The target is a GIY-YIG domain-containing protein from Pseudomonadaceae.

Target sequence: MTHADSASFPAMDIRFSEIEQNVPALPGIYEIHTNDGEALKVGIGVNLRKRLIQHRRSRQSRLVLKPGGSWGDPADVRSTQSILAKHLYFAGCADGYDLSTEAGRQAFLEERCFIRFRVTSSRKEARSLELALEASGAFLFQGRVSRPLQRS

Starting minibinder: MLHIKVDNYDLYITVYEDGGFSIDVYDENGKLVYDAESDSNKDEEYAIEYLEEYINAAVEYLGLKPISLDFLSEYYKEFPKEDFYVELENKQ

A model of the two together, with the target as the first chain:
Amino acid sequence: MTHADSASFPAMDIRFSEIEQNVPALPGIYEIHTNDGEALKVGIGVNLRKRLIQHRRSRQSRLVLKPGGSWGDPADVRSTQSILAKHLYFAGCADGYDLSTEAGRQAFLEERCFIRFRVTSSRKEARSLELALEASGAFLFQGRVSRPLQRS
Amino acid sequence: MLHIKVDNYDLYITVYEDGGFSIDVYDENGKLVYDAESDSNKDEEYAIEYLEEYINAAVEYLGLKPISLDFLSEYYKEFPKEDFYVELENKQ
């Protein structure tokens, strides 16, 4: 008799407004989806709760234009706290939300998105799952360079 | 682990094998006053700049003057071999 295969944790779907209530301060992997089913981003953390709150509360001041650069060029804009905020900034507009603004991004995440997360035993295990999900090509945002993925 | 002491704050940075890191900042009373965690990062050419971006964000959040991060090149030469401590003056 073996018990080794019982270590996986089921995924949970939650709203961004429910992070504090439902996301543990534990290692894991998360996905961010629109309510319409578009997969936006996969990521990991040693503390899922803090990482997801960080994405929800990312400040406009954390998008920084390099000297002499253009706000229209993703290569000239850096994120110092949340790569999701940078990706949303360059994604533009979604259903009347202005993703170029902090308020618009936060409202969009809270009102039109959900989080699917799964606890893992470590960030390293989460990384293995992240690599598999990124390889699927399903997620619109990948890496630190902000470019829309071709999804249809 | 990288430990930066600046003003009355202690910044602790843990760097992971996936190129990501965590930052925890404690005040003089030992209270956690700031934290952040990065995404994973495979781009070694970007590694120092990526960490600098997060450290600078923490320093700005604390209301401190910008600090010199030139020591990071030395830190990355020795990662993951040992703990690394640096104390910086912020003159106020």

All structures and outcomes described here come from computation, and none rests on a measured affinity.

## Design 1: S40P+Y50D

The starting binder is the first template, meaning the best design so far. Its loop residue Ser40 hydrogen-bonds to target Arg127 and Glu130, while Tyr50, in the first helix, has no steady partner. S40P+Y50D seems to hurt predicted binding badly, and no reliable complex emerges. Proline removes a hydroxyl and constrains the loop, but either replacement could be responsible.

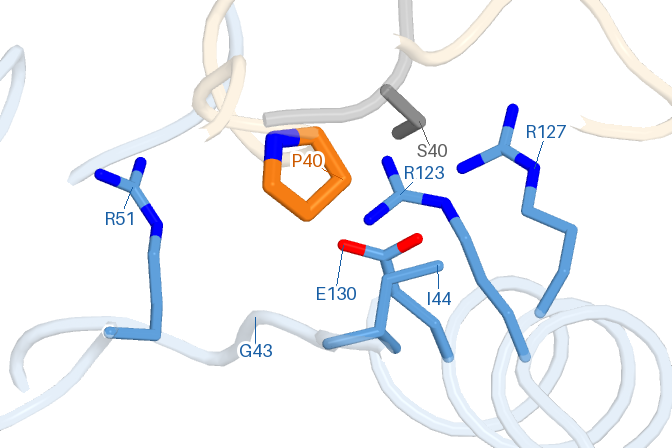
S40P overlaid on the template pose, with the old side chain gray, the new one orange, and target residues, including Arg127 and Glu130, blue. Here and below, any dashes link polar atoms that lie close in one sampled model; the discussion ignores those that don't recur across predictions.

## Design 2: G20Q+Y50D

Binder Gly20, in the third strand, only grazes target Arg123, and binder Tyr50 makes no lasting contact. G20Q+Y50D probably impairs binding severely, according to the prediction. The binder cannot be placed with confidence. Glutamine may need room that glycine leaves free, though Y50D is common to both losses so far.

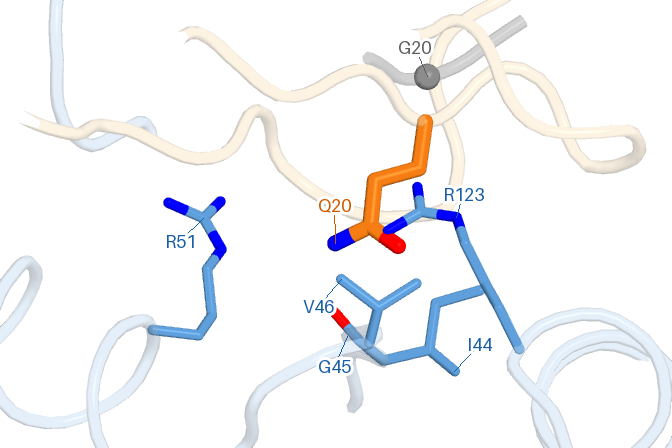
G20Q overlaid on the template pose, near target Ile44, Val46 and Arg123.

## Design 3: G20Q+Y46E

The replacement of Gly20, beside target Arg123, now accompanies one in the first helix, where binder Tyr46 rests on target Arg144. The predicted consequence for complex formation is a large loss. No dependable arrangement is found. Glutamate should suit an arginine neighbor, so suspicion falls on the added bulk at position 20.

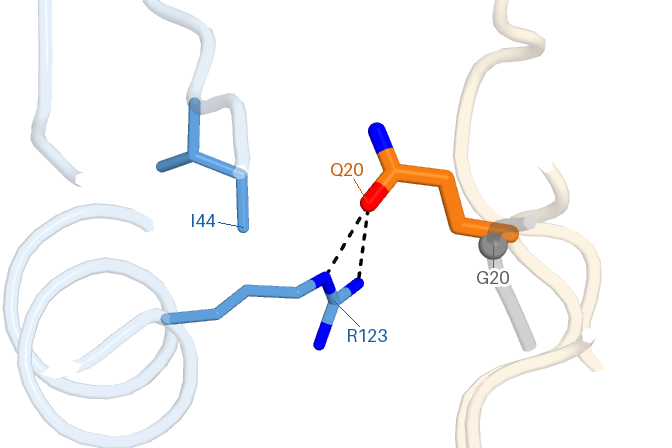
G20Q with target Ile44 and Arg123.

## Design 4: A36V+S40P

Here A36V+S40P is examined. Binder Ala36, in the fourth strand, brushes target Gln54, and binder Ser40 bonds to target Arg127 and Glu130. Predicted binding is greatly diminished, leaving the binder's position uncertain. A second loss involving proline suggests that the loop needs serine's hydrogen bonding or flexibility.

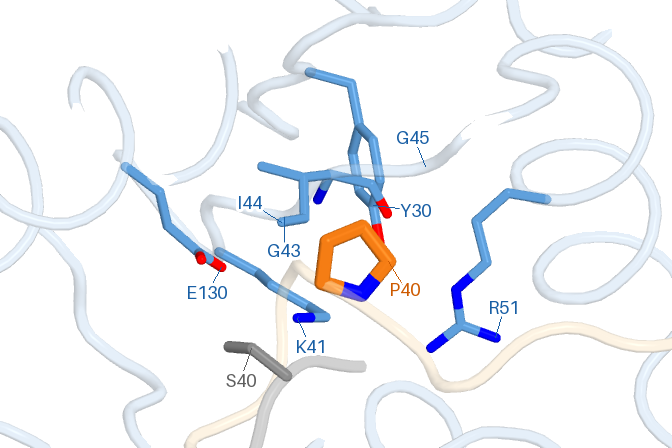
S40P overlaid on the template pose, near target Lys41, Arg51 and Glu130.

## Design 5: S38Y+Y46T

The backbone of binder loop residue Ser38 hydrogen-bonds to target Arg123, and binder Tyr46 lies against target Arg144. Grafting S38Y+Y46T onto the template greatly loosens its modelled grip. No trustworthy pose remains. Tyrosine may crowd the loop, while threonine is short and ill suited to a helix.

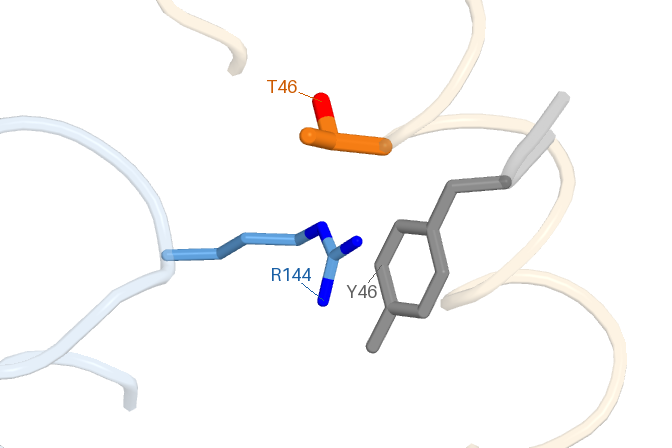
Y46T overlaid on the template pose, beside target Arg144.

## Design 6: Y46E+E53L

Both replacements fall in the binder's first helix, where Tyr46 leans on target Arg144 and Glu53 on target Arg78 and Thr80. Y46E+E53L seems to help predicted binding, and this design becomes the template.

Glu46 keeps the packing against Arg144 and adds a salt bridge. Leu53 meets the same partners as its predecessor, plausibly offering a better surface to the methylenes of arginine and the methyl of threonine. Elsewhere, binder Glu17 pairs with target Lys124, and binder Asn41 and Tyr50 engage Arg144, although binder Tyr54 loses its hydrogen bond to the backbone of target Gln81. The gain cannot be assigned to either replacement alone.

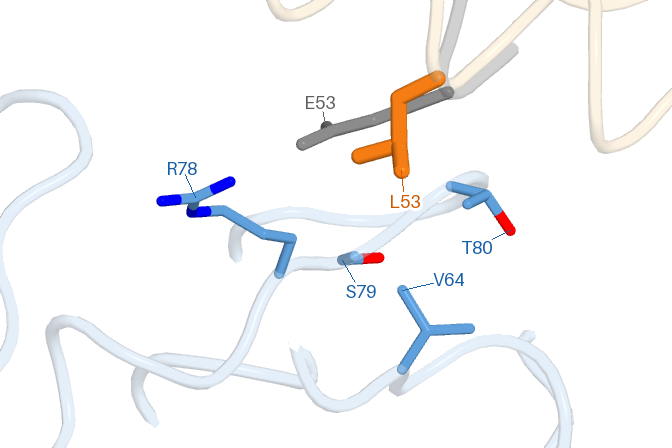
E53L with target Arg78, Ser79 and Thr80.

## Design 7: E49D+L53R

In the new template's first helix, Glu49 forms a salt bridge with target Arg78, and Leu53 covers target Arg78 and Thr80. E49D+L53R probably impairs binding, by a wide computed margin. The complex is no longer well defined. Shortening the acid and bringing a positive charge toward Arg78 could both disturb this patch.

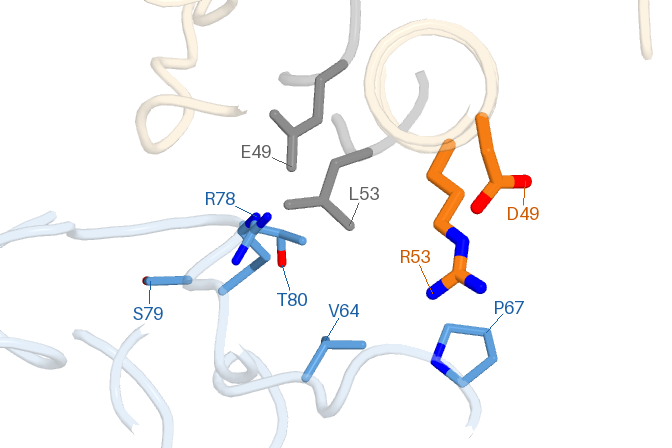
E49D+L53R with target Arg78, Ser79 and Thr80.

## Design 8: D39M+E49N

Binder loop residue Asp39 forms salt bridges with target Lys41 and Arg51 and touches target Ile83, while binder Glu49 pairs with target Arg78. For complex formation, D39M+E49N means a heavy predicted loss. No credible docking results. Both replacements remove a negative charge, presumably leaving these basic target residues without compensation.

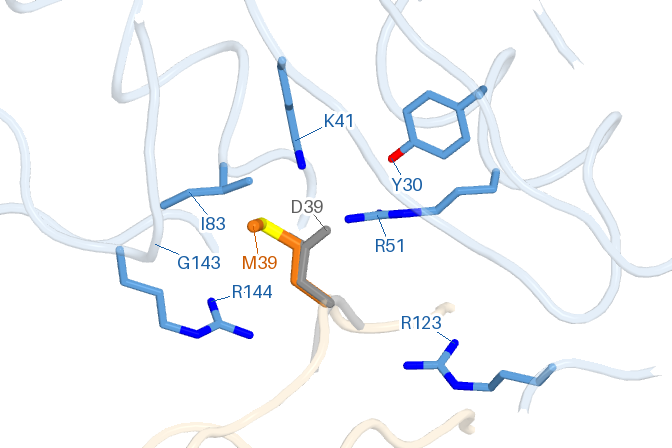
D39M overlaid on the template pose, among target Lys41, Arg51 and Ile83.

## Design 9: S40P+A57G

This design alters binder Ser40, hydrogen-bonded to target Arg127, and binder Ala57, which sits in the first helix against target Thr80. Computed binding is sharply diminished. The binder adopts a different pose, with Pro40 against target Thr80 and Gln81, and Gly57 skimming target Arg127 and Leu131. A constrained loop and a helix weakened by glycine may both disfavor the original fit.

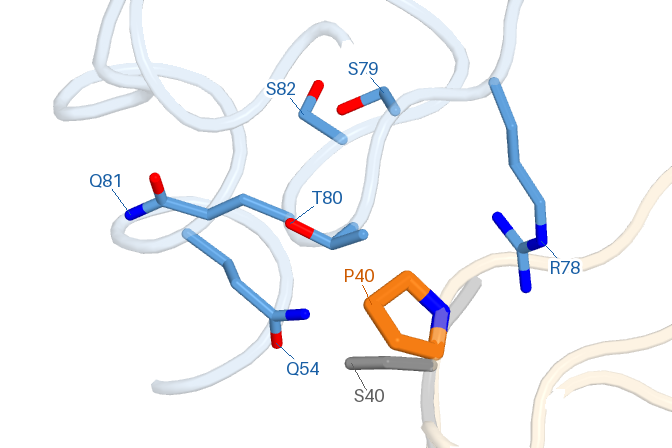
S40P near target Thr80 and Gln81, with the template overlaid on the variant's pose.

## Design 10: E46D+Y50V

Binder Glu46 pairs with target Arg144, and binder Tyr50 now lies against target Arg78 and Arg144. Introducing E46D+Y50V is predicted to loosen the template's grip considerably. Neither new residue holds a steady contact, probably because both are too short. Binder Ser40 regains its bond to target Glu130, but binder Glu17, Ser38 and Ala57 lose interactions with target Lys124, Arg123 and Thr80, respectively.

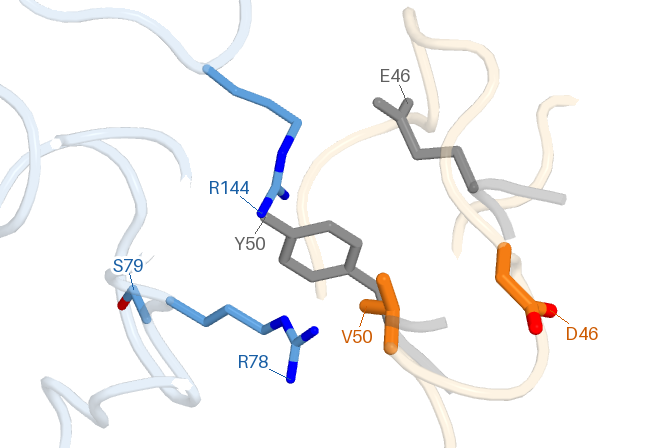
E46D+Y50V with target Arg78, Ser79 and Arg144.

## Design 11: L32E+A36V

Binder Leu32, in a loop, scarcely reaches target Lys50, and binder Ala36 only just meets target Gln54. L32E+A36V seems to help binding in the prediction, and both replacements join the template.

Glu32 forms a salt bridge with Lys50, and Val36 packs against Gln54. Each marginal contact becomes a definite one, apparently through matching charge in one case and a slightly larger, strand-favoring side chain in the other. Their separate shares are unknown, but the result suggests that proline was the main liability in design 4.

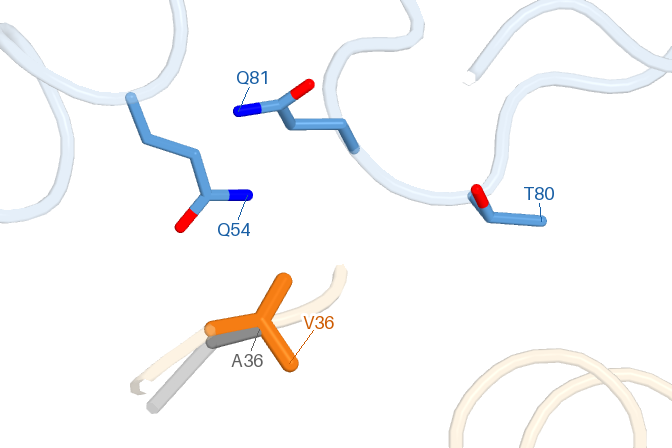
A36V with target Gln54, Thr80 and Gln81.

## Design 12: S22T+Y50D

Binder Ser22, in the third strand, lightly touches target Val46, while binder Tyr50 rests on target Arg78 and Arg144. S22T+Y50D is expected to impair binding severely. The binder docks differently, and neither new residue finds a steady partner. An acid near arginines is evidently not enough: the broad tyrosine ring may matter more, as the loss involving Y50V also suggests.

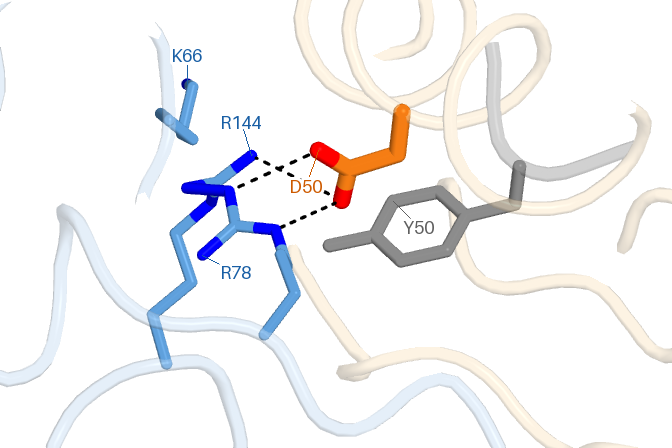
Y50D with target Lys66, Arg78 and Arg144.

## Design 13: D39M+L53N

Binder Asp39 bridges target Lys41 and Arg51, and binder Leu53 contacts target Arg78 and Thr80. The computed consequence of D39M+L53N is a large loss in complex formation. No convincing placement is obtained. Methionine cannot reproduce the ion pairs, and asparagine offers less nonpolar surface than leucine, so both may contribute.

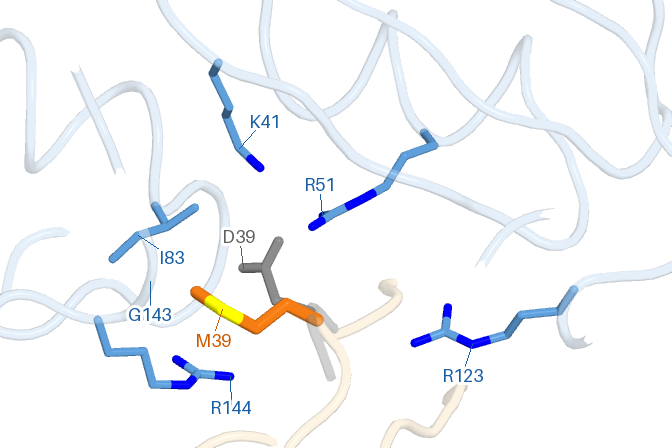
D39M overlaid on the template pose, near target Lys41, Arg51 and Ile83.

## Design 14: Y34H+L53V

Here the replacements affect binder Tyr34, a fourth-strand residue grazing target Arg62, and binder Leu53, set against target Arg78 and Thr80. Predicted binding is much diminished, and the pose is unresolved. Valine is shorter than leucine and less favorable in a helix, but the contacts do not establish a cause.

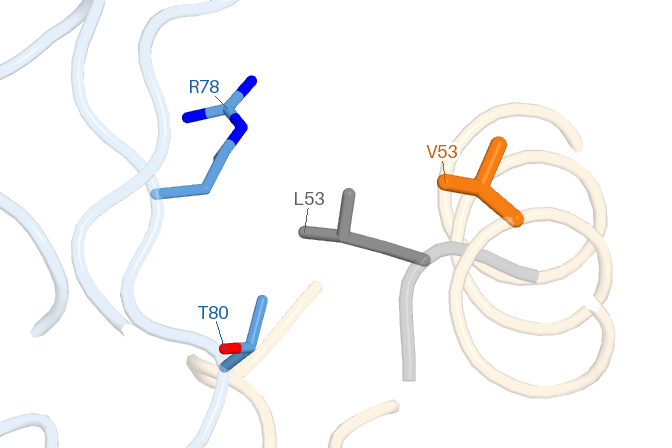
L53V with target Arg78 and Thr80.

## Design 15: S38E+S40F

Binder Ser38 bonds through its backbone to target Arg123, and nearby Ser40 hydrogen-bonds to target Arg127. Grafting S38E+S40F onto the template markedly loosens its predicted grip.

Glu38 forms a salt bridge with target Arg144 in place of the backbone bond, while Phe40 merely brushes Arg127 and Arg144. Binder Asp18 gains an ion pair with Arg127, but binder Asp39 leaves target Ile83 and approaches the like charge of target Glu130. The new salt bridges apparently fail to repay the disturbance of the loop.

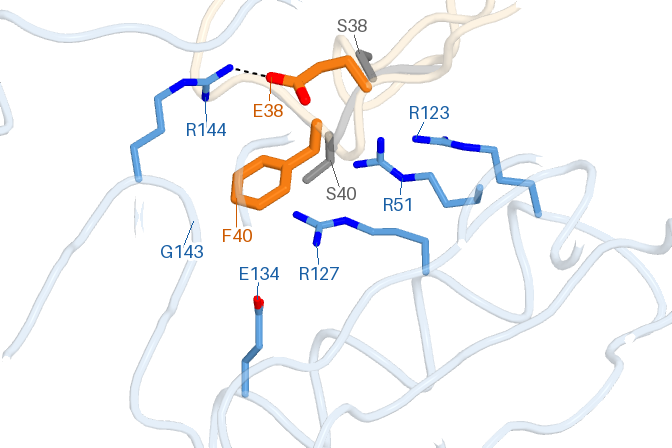
S38E+S40F with target Arg123, Arg127 and Arg144.

## Design 16: E17L+Y54R

Binder loop residue Glu17 pairs with target Lys124, and binder Tyr54, in the first helix, presses on target Thr80. E17L+Y54R probably impairs binding, and the predicted drop is steep. The model gives no reliable complex. Removing an acid and adding a base may each be costly against so positive a surface.

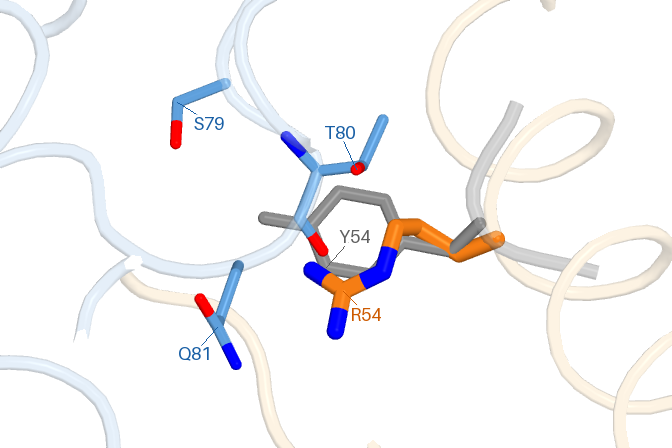
Y54R with target Ser79, Thr80 and Gln81.

## Design 17: V36T+E37R

In the binder's fourth strand, Val36 touches target Gln54. Its neighbor Glu37 forms a salt bridge with target Arg123, hydrogen-bonds to the backbone of target Val46, and uses its own backbone to engage target Arg51 and Gln54. V36T+E37R brings a large predicted loss in complex formation, with no settled pose. Charge reversal beside Arg123 is the likelier cause, although it is not tested alone.

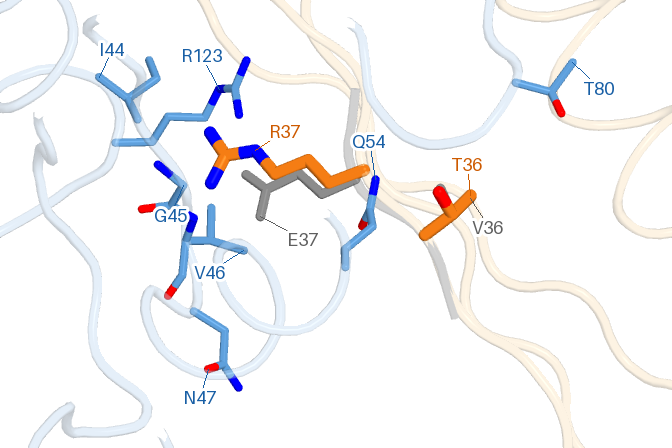
V36T+E37R overlaid on the template pose, near target Val46, Gln54 and Arg123.

## Design 18: V36I+L53Y

Here two binder side chains are enlarged: Val36, against target Gln54, and Leu53, against target Arg78 and Thr80. Modelled binding is strongly diminished. The pose shifts, leaving Ile36 in faint contact with Thr80 and Tyr53 without a steady partner, and the salt bridges to target Lys50 and Lys124 disappear. One or both sites may have little room to spare.

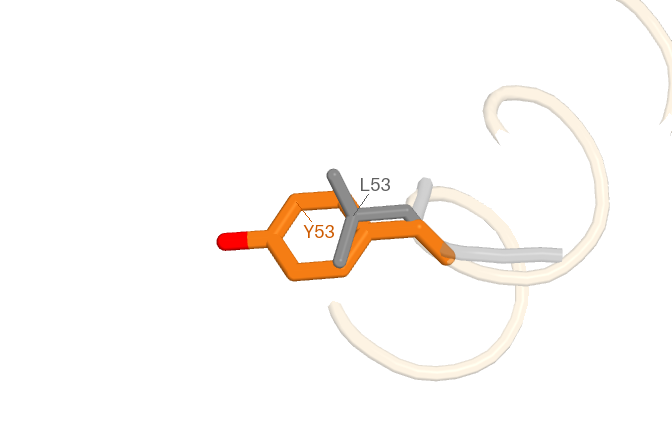
L53Y, with the template overlaid on the variant's pose and no target residue near enough to draw.

## The resulting binder and its target

The best design is design 11, which carries L32E+A36V+Y46E+E53L. Its interface is modelled with confidence, and it is predicted to bind far better than the starting binder.

Final sequence: MLHIKVDNYDLYITVYEDGGFSIDVYDENGKEVYDVESDSNKDEEEAIEYLELYINAAVEYLGLKPISLDFLSEYYKEFPKEDFYVELENKQ

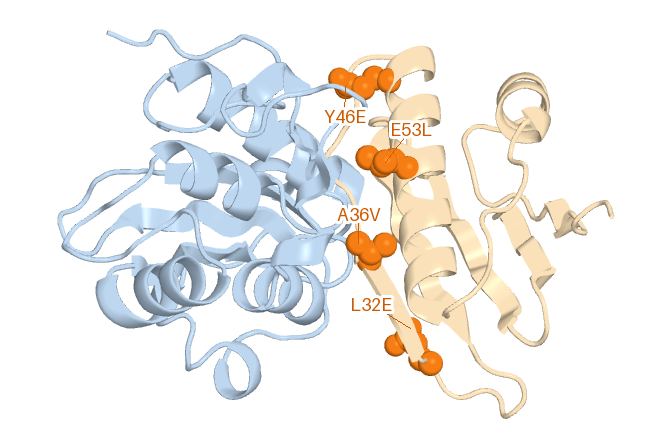
The whole complex, with the target pale blue, the binder pale orange and the side chains of L32E+A36V+Y46E+E53L as orange spheres.

The predictions favor a binder that meets this basic surface with well-placed acids. Binder Glu37 and Asp39 form the center, engaging target Arg123, Lys41 and Arg51. Around them, binder Glu17, Asp18, Glu32 and Glu49 pair with target Lys124, Arg123, Lys50 and Arg78, respectively. Binder Glu46 belongs to a favorable pair of replacements, but its bridge to target Arg144 is not a steady feature of the final model.

The favored packing residues are closely matched in size: on the binder, valine at 36 against target Gln54, leucine at 53 against target Arg78 and Thr80, and tyrosines at 16, 50 and 54. Small residues appear best retained at binder Gly20, Ser38 and Ser40.

The predictions disfavor proline or bulky residues in the loop at 38 to 40, removal of interface acids, added arginines, and shortening or enlarging Leu53. Because every design changes two residues at once, these preferences for individual positions remain inferences.